Mutating a minibinder against a translationally-controlled tumor protein homolog

The target is the translationally-controlled tumor protein homolog, with this sequence: MIIFKDLLTGDEMFTDSSKYKVVDGCLYEVECRHISRRHGDIQLDGANPSQEEADEATDDIVESGLDLVLNQRLIETGFSKNDYKVYLKGYTKALQDKWKEMEKSESEINEAKTKLTEAVKKVLPKLSDLQFFMGESSNPDGLIALLEYRQVDEKEVPIMMFFKHGLDEEKV

The starting binder is: SEEIERQIAAAEREYGRDLAAAIEEYERRRARAGSRRRRRRLLKELFFEAVPIYINFKGDLFDILEQ

The predicted pose of the binder on its target:
Amino acid sequence: MIIFKDLLTGDEMFTDSSKYKVVDGCLYEVECRHISRRHGDIQLDGANPSQEEADEATDDIVESGLDLVLNQRLIETGFSKNDYKVYLKGYTKALQDKWKEMEKSESEINEAKTKLTEAVKKVLPKLSDLQFFMGESSNPDGLIALLEYRQVDEKEVPIMMFFKHGLDEEKV
Amino acid sequence: SEEIERQIAAAEREYGRDLAAAIEEYERRRARAGSRRRRRRLLKELFFEAVPIYINFKGDLFDILEQ
């Protein structure tokens, strides 16, 4: 099992239990699923055995949303395009400082900078169409996950994107 | 210099005012909320307001320190 943690905050962002891929060596793209569940991890996909059980369900008992958001306790926030660009100035500097702290070579740091720049170039043109999520610690200085609803085979698929060089892989 | 310190202090005061206003509005709404679901929604709305306030403050600091 691989846990992908925010390099700056240590927040668990996703795991290899999700279907994911790496795009151009710079972005993780993680496919999400809509789920609904009760307290106690009950899944009720259109099946309800009795009216009495359904009538006792309240809005406080059932939670629904994207599996990644619920399982990793991701916290949605809002960014304008300008806010996100301001965020990136601080984030890229913090990552570079972190890579130096980890004693990565100059060559590795330069490659990571290049890959981060490539990833940013992919997401900036579509920012107005993205939703933004922090990790569980709600630290806005950490990696901000980016949600896109993408057309795949005439269906809308929720794709959560993460900068590859902002994550640390932990094998457990 | 003293001018940079004044600029930082001004940015800190603006951030403090903006954040306090967001928290006060959240508290007013939360006091009237009758369900856990509504209280969770209000907390989410607070993050939607507060994180941009923080990011803009960090941006102001970055700009001040680069001059």
């Amino acid at each position: 099992m691989i846990i992908f943690k925010d390099l700056l905050t240590g927040d668990e962002m996703f795991t290899d239990s999700s279907k994911y891929k790496v795009v151009d060596g710079c972005l993780y793209e993680v496919e999400c699923r809509h789920i609904s569940r009760r307290h106690g991890d009950i899944q009720l996909d259109g099946a309800n055995p009795s009216q009495e059980e359904a009538d006792e369900a309240t809005d406080d008992i059932v939670e629904s949303g994207l599996d990644l958001v619920l399982n990793q306790r991701l916290i949605e926030t809002g960014f304008s395009k300008n806010d996100y660009k301001v965020y990136l100035k601080g984030y890229t500097k913090a990552l570079q400082d972190k890579w130096k702290e980890m004693e990565k070579s100059e060559s590795e740091i330069n490659e990571a900078k290049t890959k981060l720049t490539e990833a940013v170039k992919k997401v900036l043109p579509k920012l107005s169409d993205l939703q933004f999520f922090m990790g569980e610690s709600s630290n806005p200085d950490g990696l901000i996950a980016l949600l896109e609803y993408r057309q795949v085979d005439e269906k809308e698929v929720p794709i959560m994107m993460f900068f590859k060089h902002g994550l640390d892989e932990e094998k457990v | 210099s003293e001018e940079i310190e004044r600029q930082i202090a001004a940015a800190e005061r603006e951030y403090g005012r903006d954040l306090a206003a967001a928290i006060e509005e959240y508290e007013r709404r939360r006091a009237r909320a009758g369900s856990r679901r509504r209280r969770r929604r209000l907390l989410k709305e607070l993050f939607f307001e507060a994180v941009p306030i923080y990011i803009n403050f960090k941006g102001d600091l970055f700009d001040i320190l680069e001059q």

The structures and effects described here are predictions from a structural model, plausible but untested by experiment.

The first variant carries F48Y, in the binder's second helix, and ranks worse than the starting design, our initial baseline. Tyr48 lies against the target's Glu76, Thr77 and Gly78 just as Phe48 does, so the likely cost is in its surroundings. The binder's Lys44 loses its salt bridge to Glu76, and its Phe47 leaves the target's Ile75 and Met134. A new salt bridge from binder Arg40 to target Asp60 apparently does not compensate.

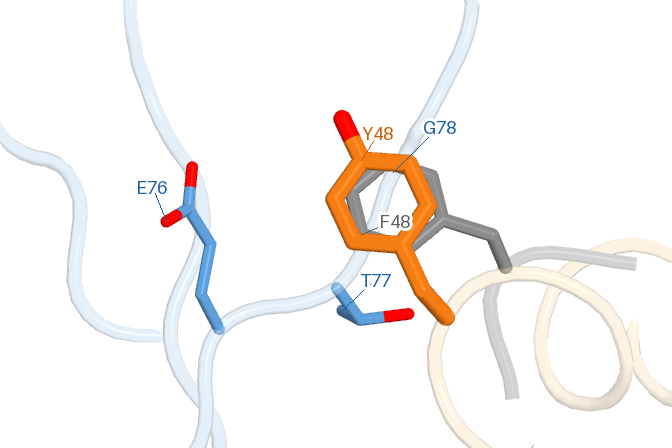
F48Y beside the target's Glu76, Thr77 and Gly78, with the old side chain in gray, the new one in orange and target residues in blue. In every panel, a dashed line is a polar contact in that particular model; the discussion ignores those that don't recur across predictions.

Adding the same hydroxyl one position earlier, F47Y, lowers predicted affinity. Tyr47 keeps the phenylalanine's packing on the target's Met134 and Ser138 and its backbone hydrogen bond to Thr77, but no longer reaches Ile75. Binder residue 48 gains a backbone hydrogen bond with target Gly78, while the Lys44 salt bridge disappears. The longer aromatic side chain may simply fit less well.

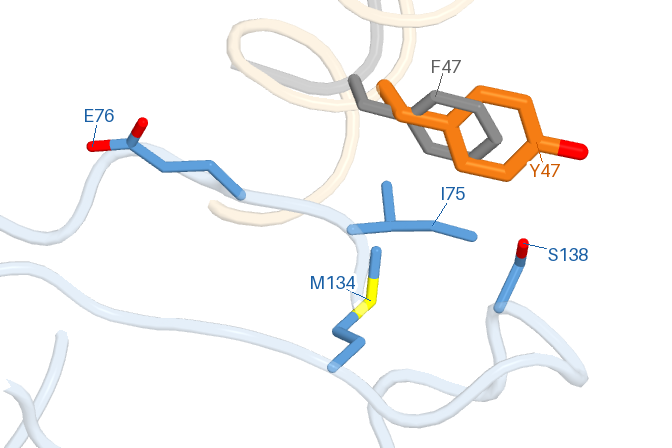
F47Y with the target's Ile75, Glu76, Met134 and Ser138.

Y54I brings a large predicted loss. The binder's Tyr54 rests on a target loop at Pro140 and Asp141, and hydrogen-bonds to the aspartate. Isoleucine only grazes Pro140 and has no polar group to offer. Contacts shift elsewhere too, but losing both the ring's reach and its hydrogen bond is the simplest explanation.

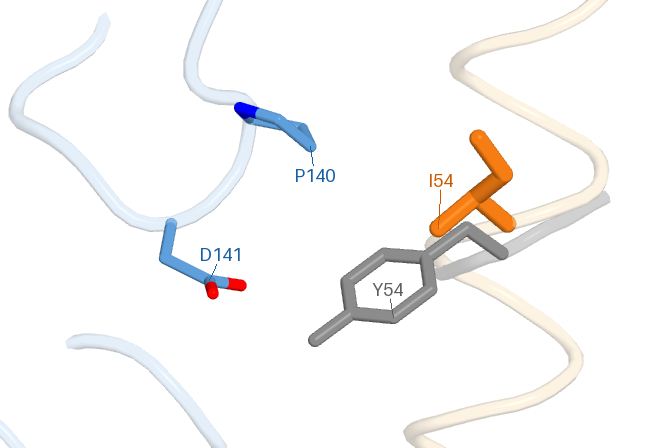
Y54I with the target's Pro140 and Asp141.

With N56L, the variant ranks far worse. The binder's Asn56 hydrogen-bonds to Asp83 on a target helix, whereas the leucine variant cannot be placed on the target with confidence. Leucine is close to asparagine in size, which suggests that the trouble is a nonpolar group beside a charged carboxylate.

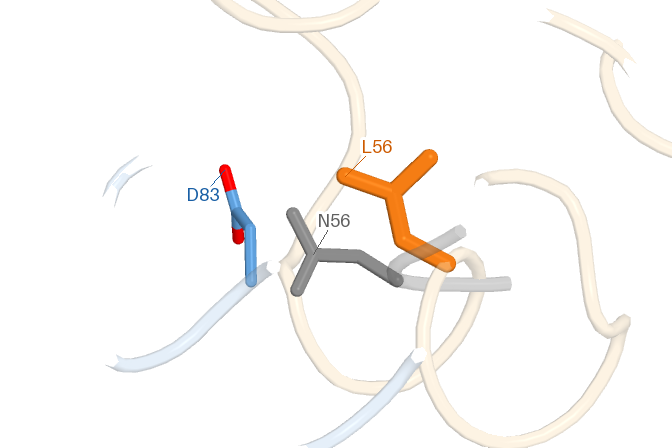
N56L, overlaid on the earlier design's pose, near the target's Asp83.

R40M makes a poorer predicted binder. The binder's Arg40 only brushes the target's Asp59 and Asp60, and methionine makes no lasting contact. So little contact explains little, though a positive charge near acidic residues may help even at a distance.

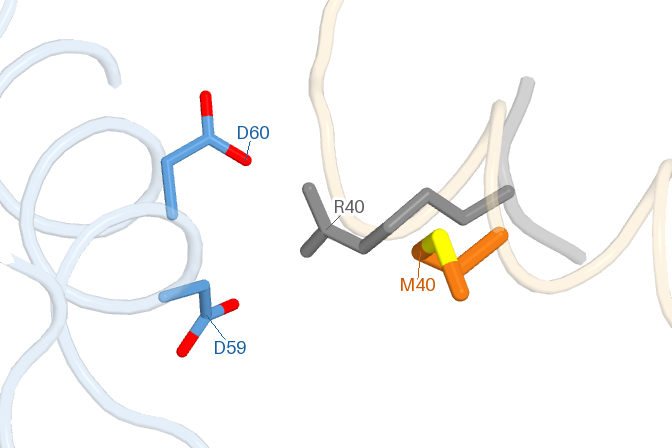
R40M near the target's Asp59 and Asp60.

Predicted affinity is much lower with I55D. The binder's Ile55 nestles against the target's Phe79, Val86 and Tyr87, and with aspartate there the model finds no reliable binding position. Burying a charge in this hydrophobic patch would strip away its water without supplying a partner.

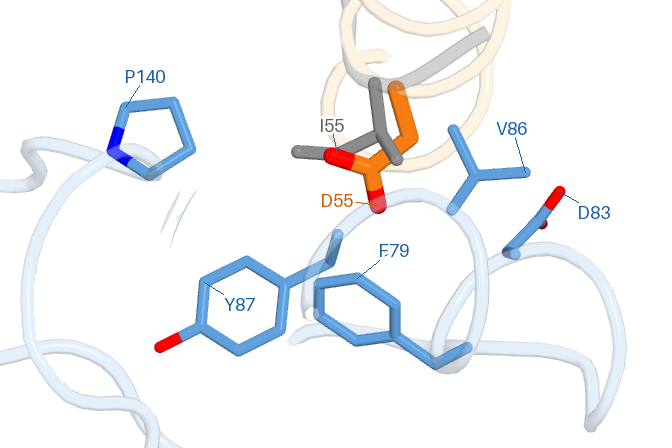
I55D, overlaid on the earlier design's pose, with the target's Phe79, Asp83, Val86, Tyr87 and Pro140.

The N56Q variant ranks better and becomes the baseline. Glutamine keeps asparagine's amide on a side chain one carbon longer, yet in this structure it makes no steady replacement for the hydrogen bond to the target's Asp83. The contacts do not explain the gain. One possibility is that glutamine, which generally suits helices better, steadies the binder while keeping the position polar.

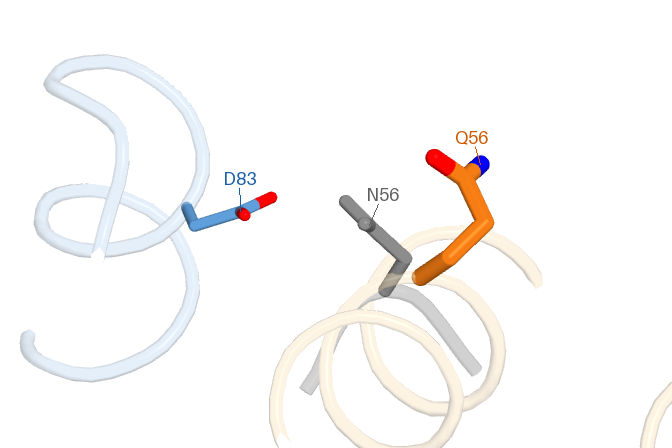
N56Q near the target's Asp83.

On this new baseline, F48Y is a much poorer predicted binder. Tyr48 keeps the phenylalanine's packing along the target's Glu76, Thr77 and Gly78, and even adds a hydrogen bond to Glu76. The contacts give no clear reason for the drop, a reminder that an extra hydrogen bond need not improve a design.

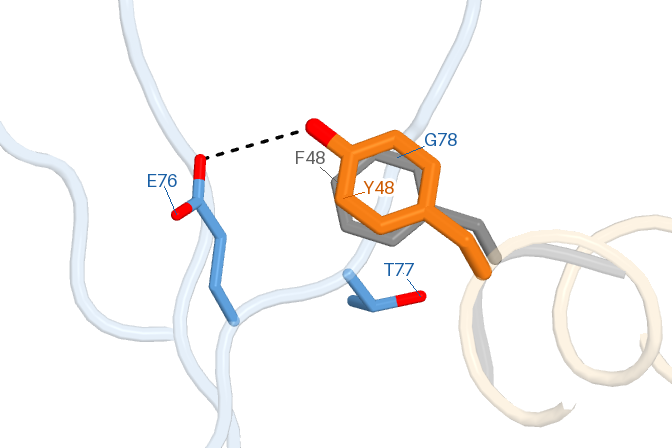
F48Y on the N56Q background, with the target's Glu76, Thr77 and Gly78.

Leucine at the same position, F48L, gives a predicted loss. It makes only glancing contact with the target's Ile75, Glu76 and Met134, and the binder shifts. Its Lys44 loses Glu76 and its Phe47 loses Ile75 and Thr77, though its Asp63 finds a salt bridge to target Lys89. Together with the tyrosine variants, this suggests that the loop suits a flat ring with no polar tip.

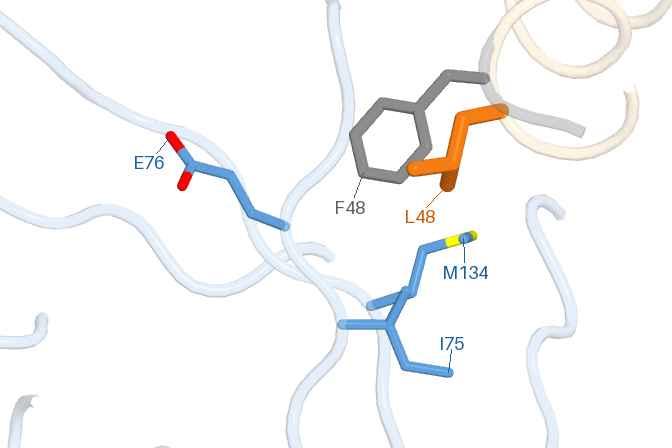
F48L, with the old binder overlaid on the new pose, beside the target's Ile75, Glu76 and Met134.

V51A raises predicted affinity and joins N56Q in the baseline. The binder's Val51 touches the target's Thr77, Phe79, Met134 and Pro140, while alanine keeps only Phe79 and Met134. However, the binder's Pro52 now settles on target Gly78 and Phe79, and its Phe48 forms a backbone-to-backbone hydrogen bond with Gly78. The smaller side chain probably lets the helix sit closer to this loop. That seems to outweigh losing the Lys44 salt bridge and Phe47's contacts with target Ile75 and Thr77.

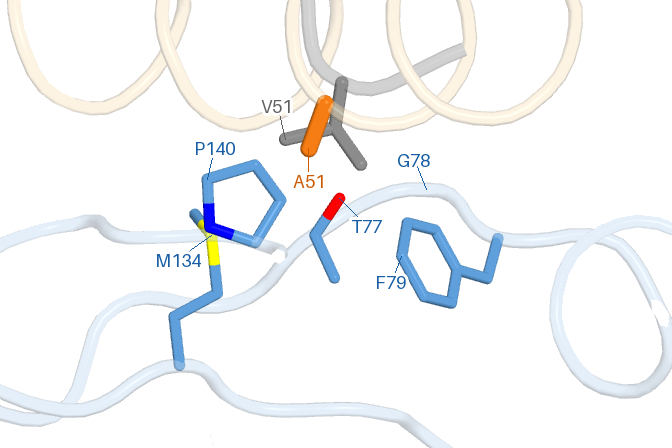
V51A with the target's Thr77, Gly78, Phe79, Met134 and Pro140.

Y54T ranks far worse, and its position on the target becomes uncertain. Threonine has a hydroxyl, but is probably too short to reproduce the tyrosine's hydrogen bond to target Asp141 or its packing on Pro140. Like isoleucine, it is a branched residue with no ring, and neither stands in for Tyr54.

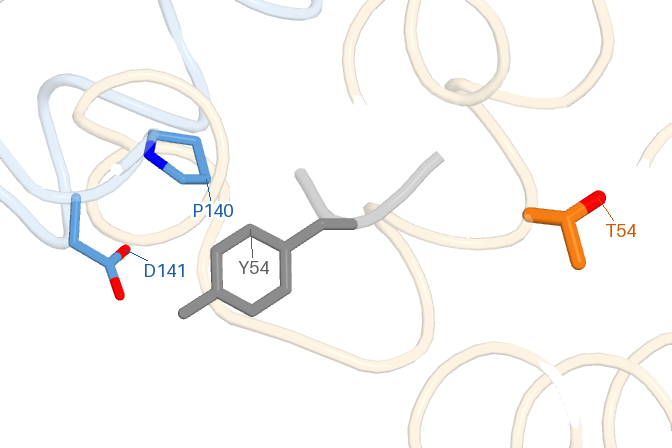
Y54T, overlaid on the earlier design's pose, with the target's Pro140 and Asp141.

E66D leaves predicted affinity about the same, and the baseline keeps Glu66. Either acid, near the binder's C-terminus, forms a salt bridge with the target's Lys89. The flexible lysine can presumably accommodate the difference in length.

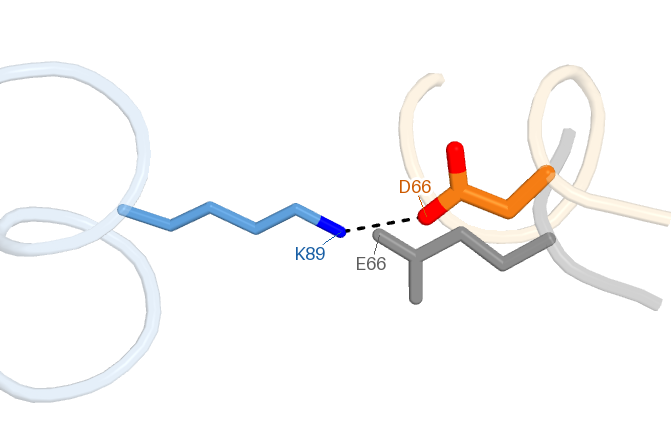
E66D with the target's Lys89.

Q56L produces a large predicted loss. In the current baseline, which includes Ala51, the binder's Gln56 does hydrogen-bond to the target's Asp83. Leucine cannot, and once again it leaves the model unsure where the binder sits.

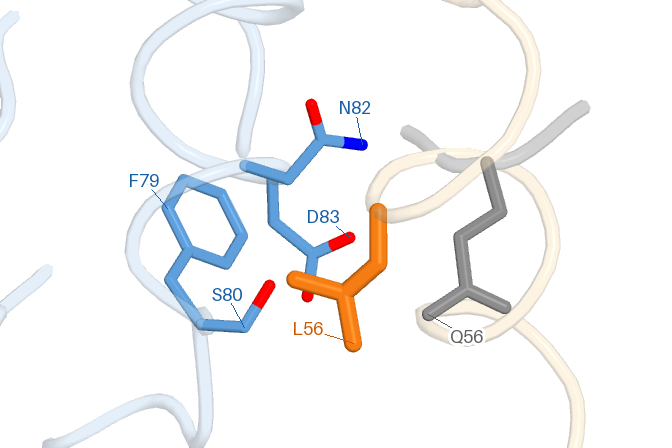
Q56L, overlaid on the earlier design's pose, with the target's Phe79, Ser80, Asn82 and Asp83.

The R41N variant ranks about level with the baseline and is not kept. Neither arginine nor asparagine at this binder position holds any contact with the target. The neighboring Arg40 picks up a hydrogen bond to target His39, to no evident effect.

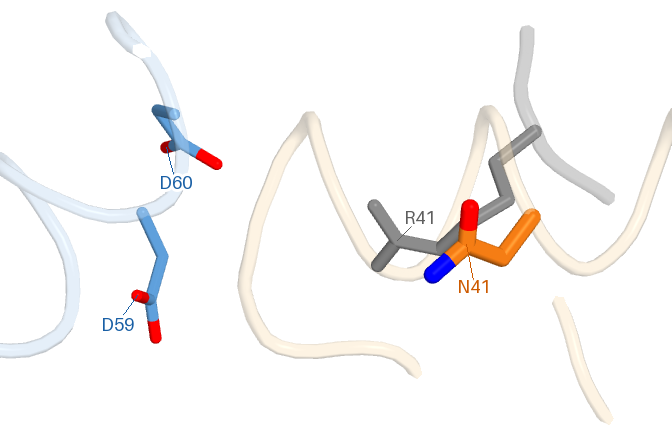
R41N with the target's Asp59 and Asp60.

F47K gives a predicted gain and is carried into the baseline. Since V51A, the binder's Phe47 has packed only on the target's Ser138, whereas lysine lies against both Ser138 and Ile75. Its flexible carbon chain may fit where the rigid rings of phenylalanine and tyrosine do less well, leaving the charged tip in water. Tyrosine was tried on a different baseline, so that comparison is indirect.

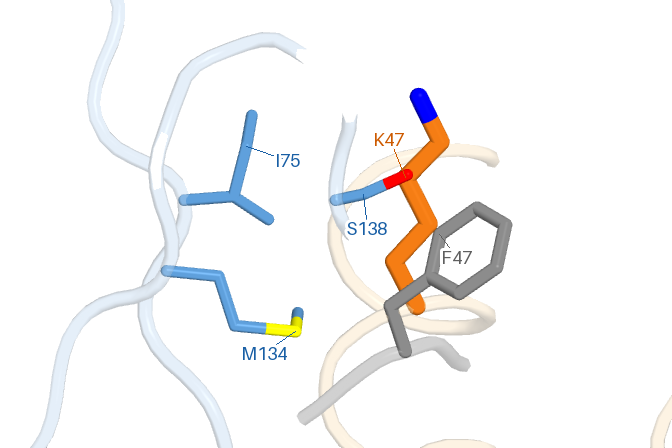
F47K with the target's Ile75, Met134 and Ser138.

With R36K, there is no appreciable change in predicted affinity, so Arg36 stays. The binder's arginine only skims the target's Asp41 and Gln43, and lysine keeps the charge without a steady contact. Little seems to depend on which basic residue sits here.

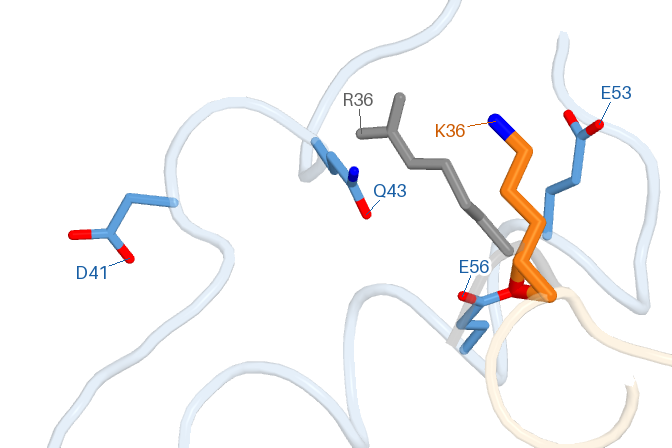
R36K with the target's Asp41, Gln43, Glu53 and Glu56.

Q56F ranks worse. The hydrogen bond from binder Gln56 to target Asp83 is lost, and the ring finds nothing stable to rest on, although the binder's Lys47 gains a hydrogen bond to target Ser138. The result fits a preference for polar side chains at position 56, but the contacts do not show why phenylalanine costs less than leucine.

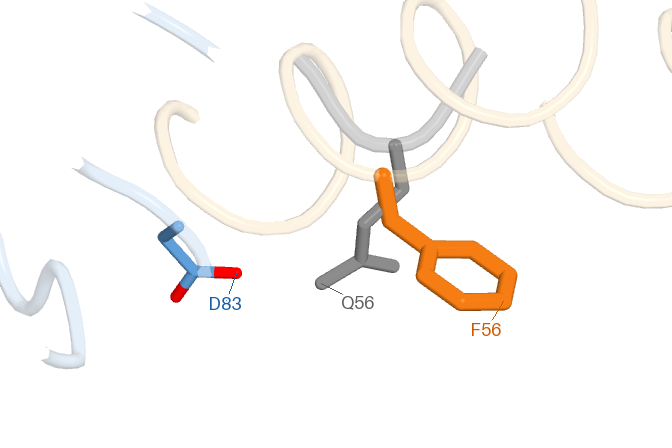
Q56F near the target's Asp83.

The best design overall is F47K+V51A+N56Q, which ranks far better than the start and has a confidently predicted interface. Its sequence is: SEEIERQIAAAEREYGRDLAAAIEEYERRRARAGSRRRRRRLLKELKFEAAPIYIQFKGDLFDILEQ

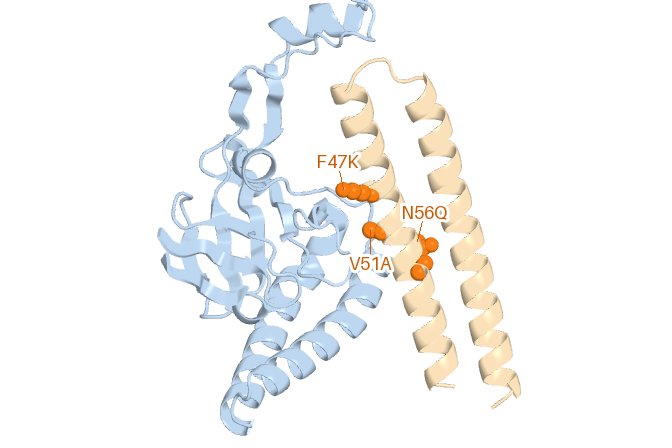
The final complex, with the target in pale blue, the binder in pale orange and the side chains that differ from the start as orange spheres.

For this target, the predictions favor a single helix carrying the interface, anchored by Phe48, Tyr54 and Ile55. Binder position 48 suits a plain aromatic ring against the target loop from Glu76 to Gly78. Position 54 needs tyrosine's reach and hydroxyl at target Pro140 and Asp141, and position 55 needs a hydrophobic side chain for target Phe79, Val86 and Tyr87. Between them, a small alanine at 51 appears to let Pro52 and the binder's backbone approach the loop. Flexible lysine is favored at 47, and a polar amide, preferably glutamine, at 56 beside target Asp83.

Around this core, the modelled binder pairs Arg40 with target His39 and Asp41, Lys58 with Asp141, and an acid at 66 with Lys89, while its Phe62 covers target Val86, Lys89 and Gly90. Lys58 and Phe62 were never mutated, so their importance is untested, and positions 36 and 41 tolerate the swaps tried. The predictions argue against tyrosine at 47, tyrosine or leucine at 48, short branched residues at 54, a negative charge at 55, and hydrophobic replacements at 40 or 56.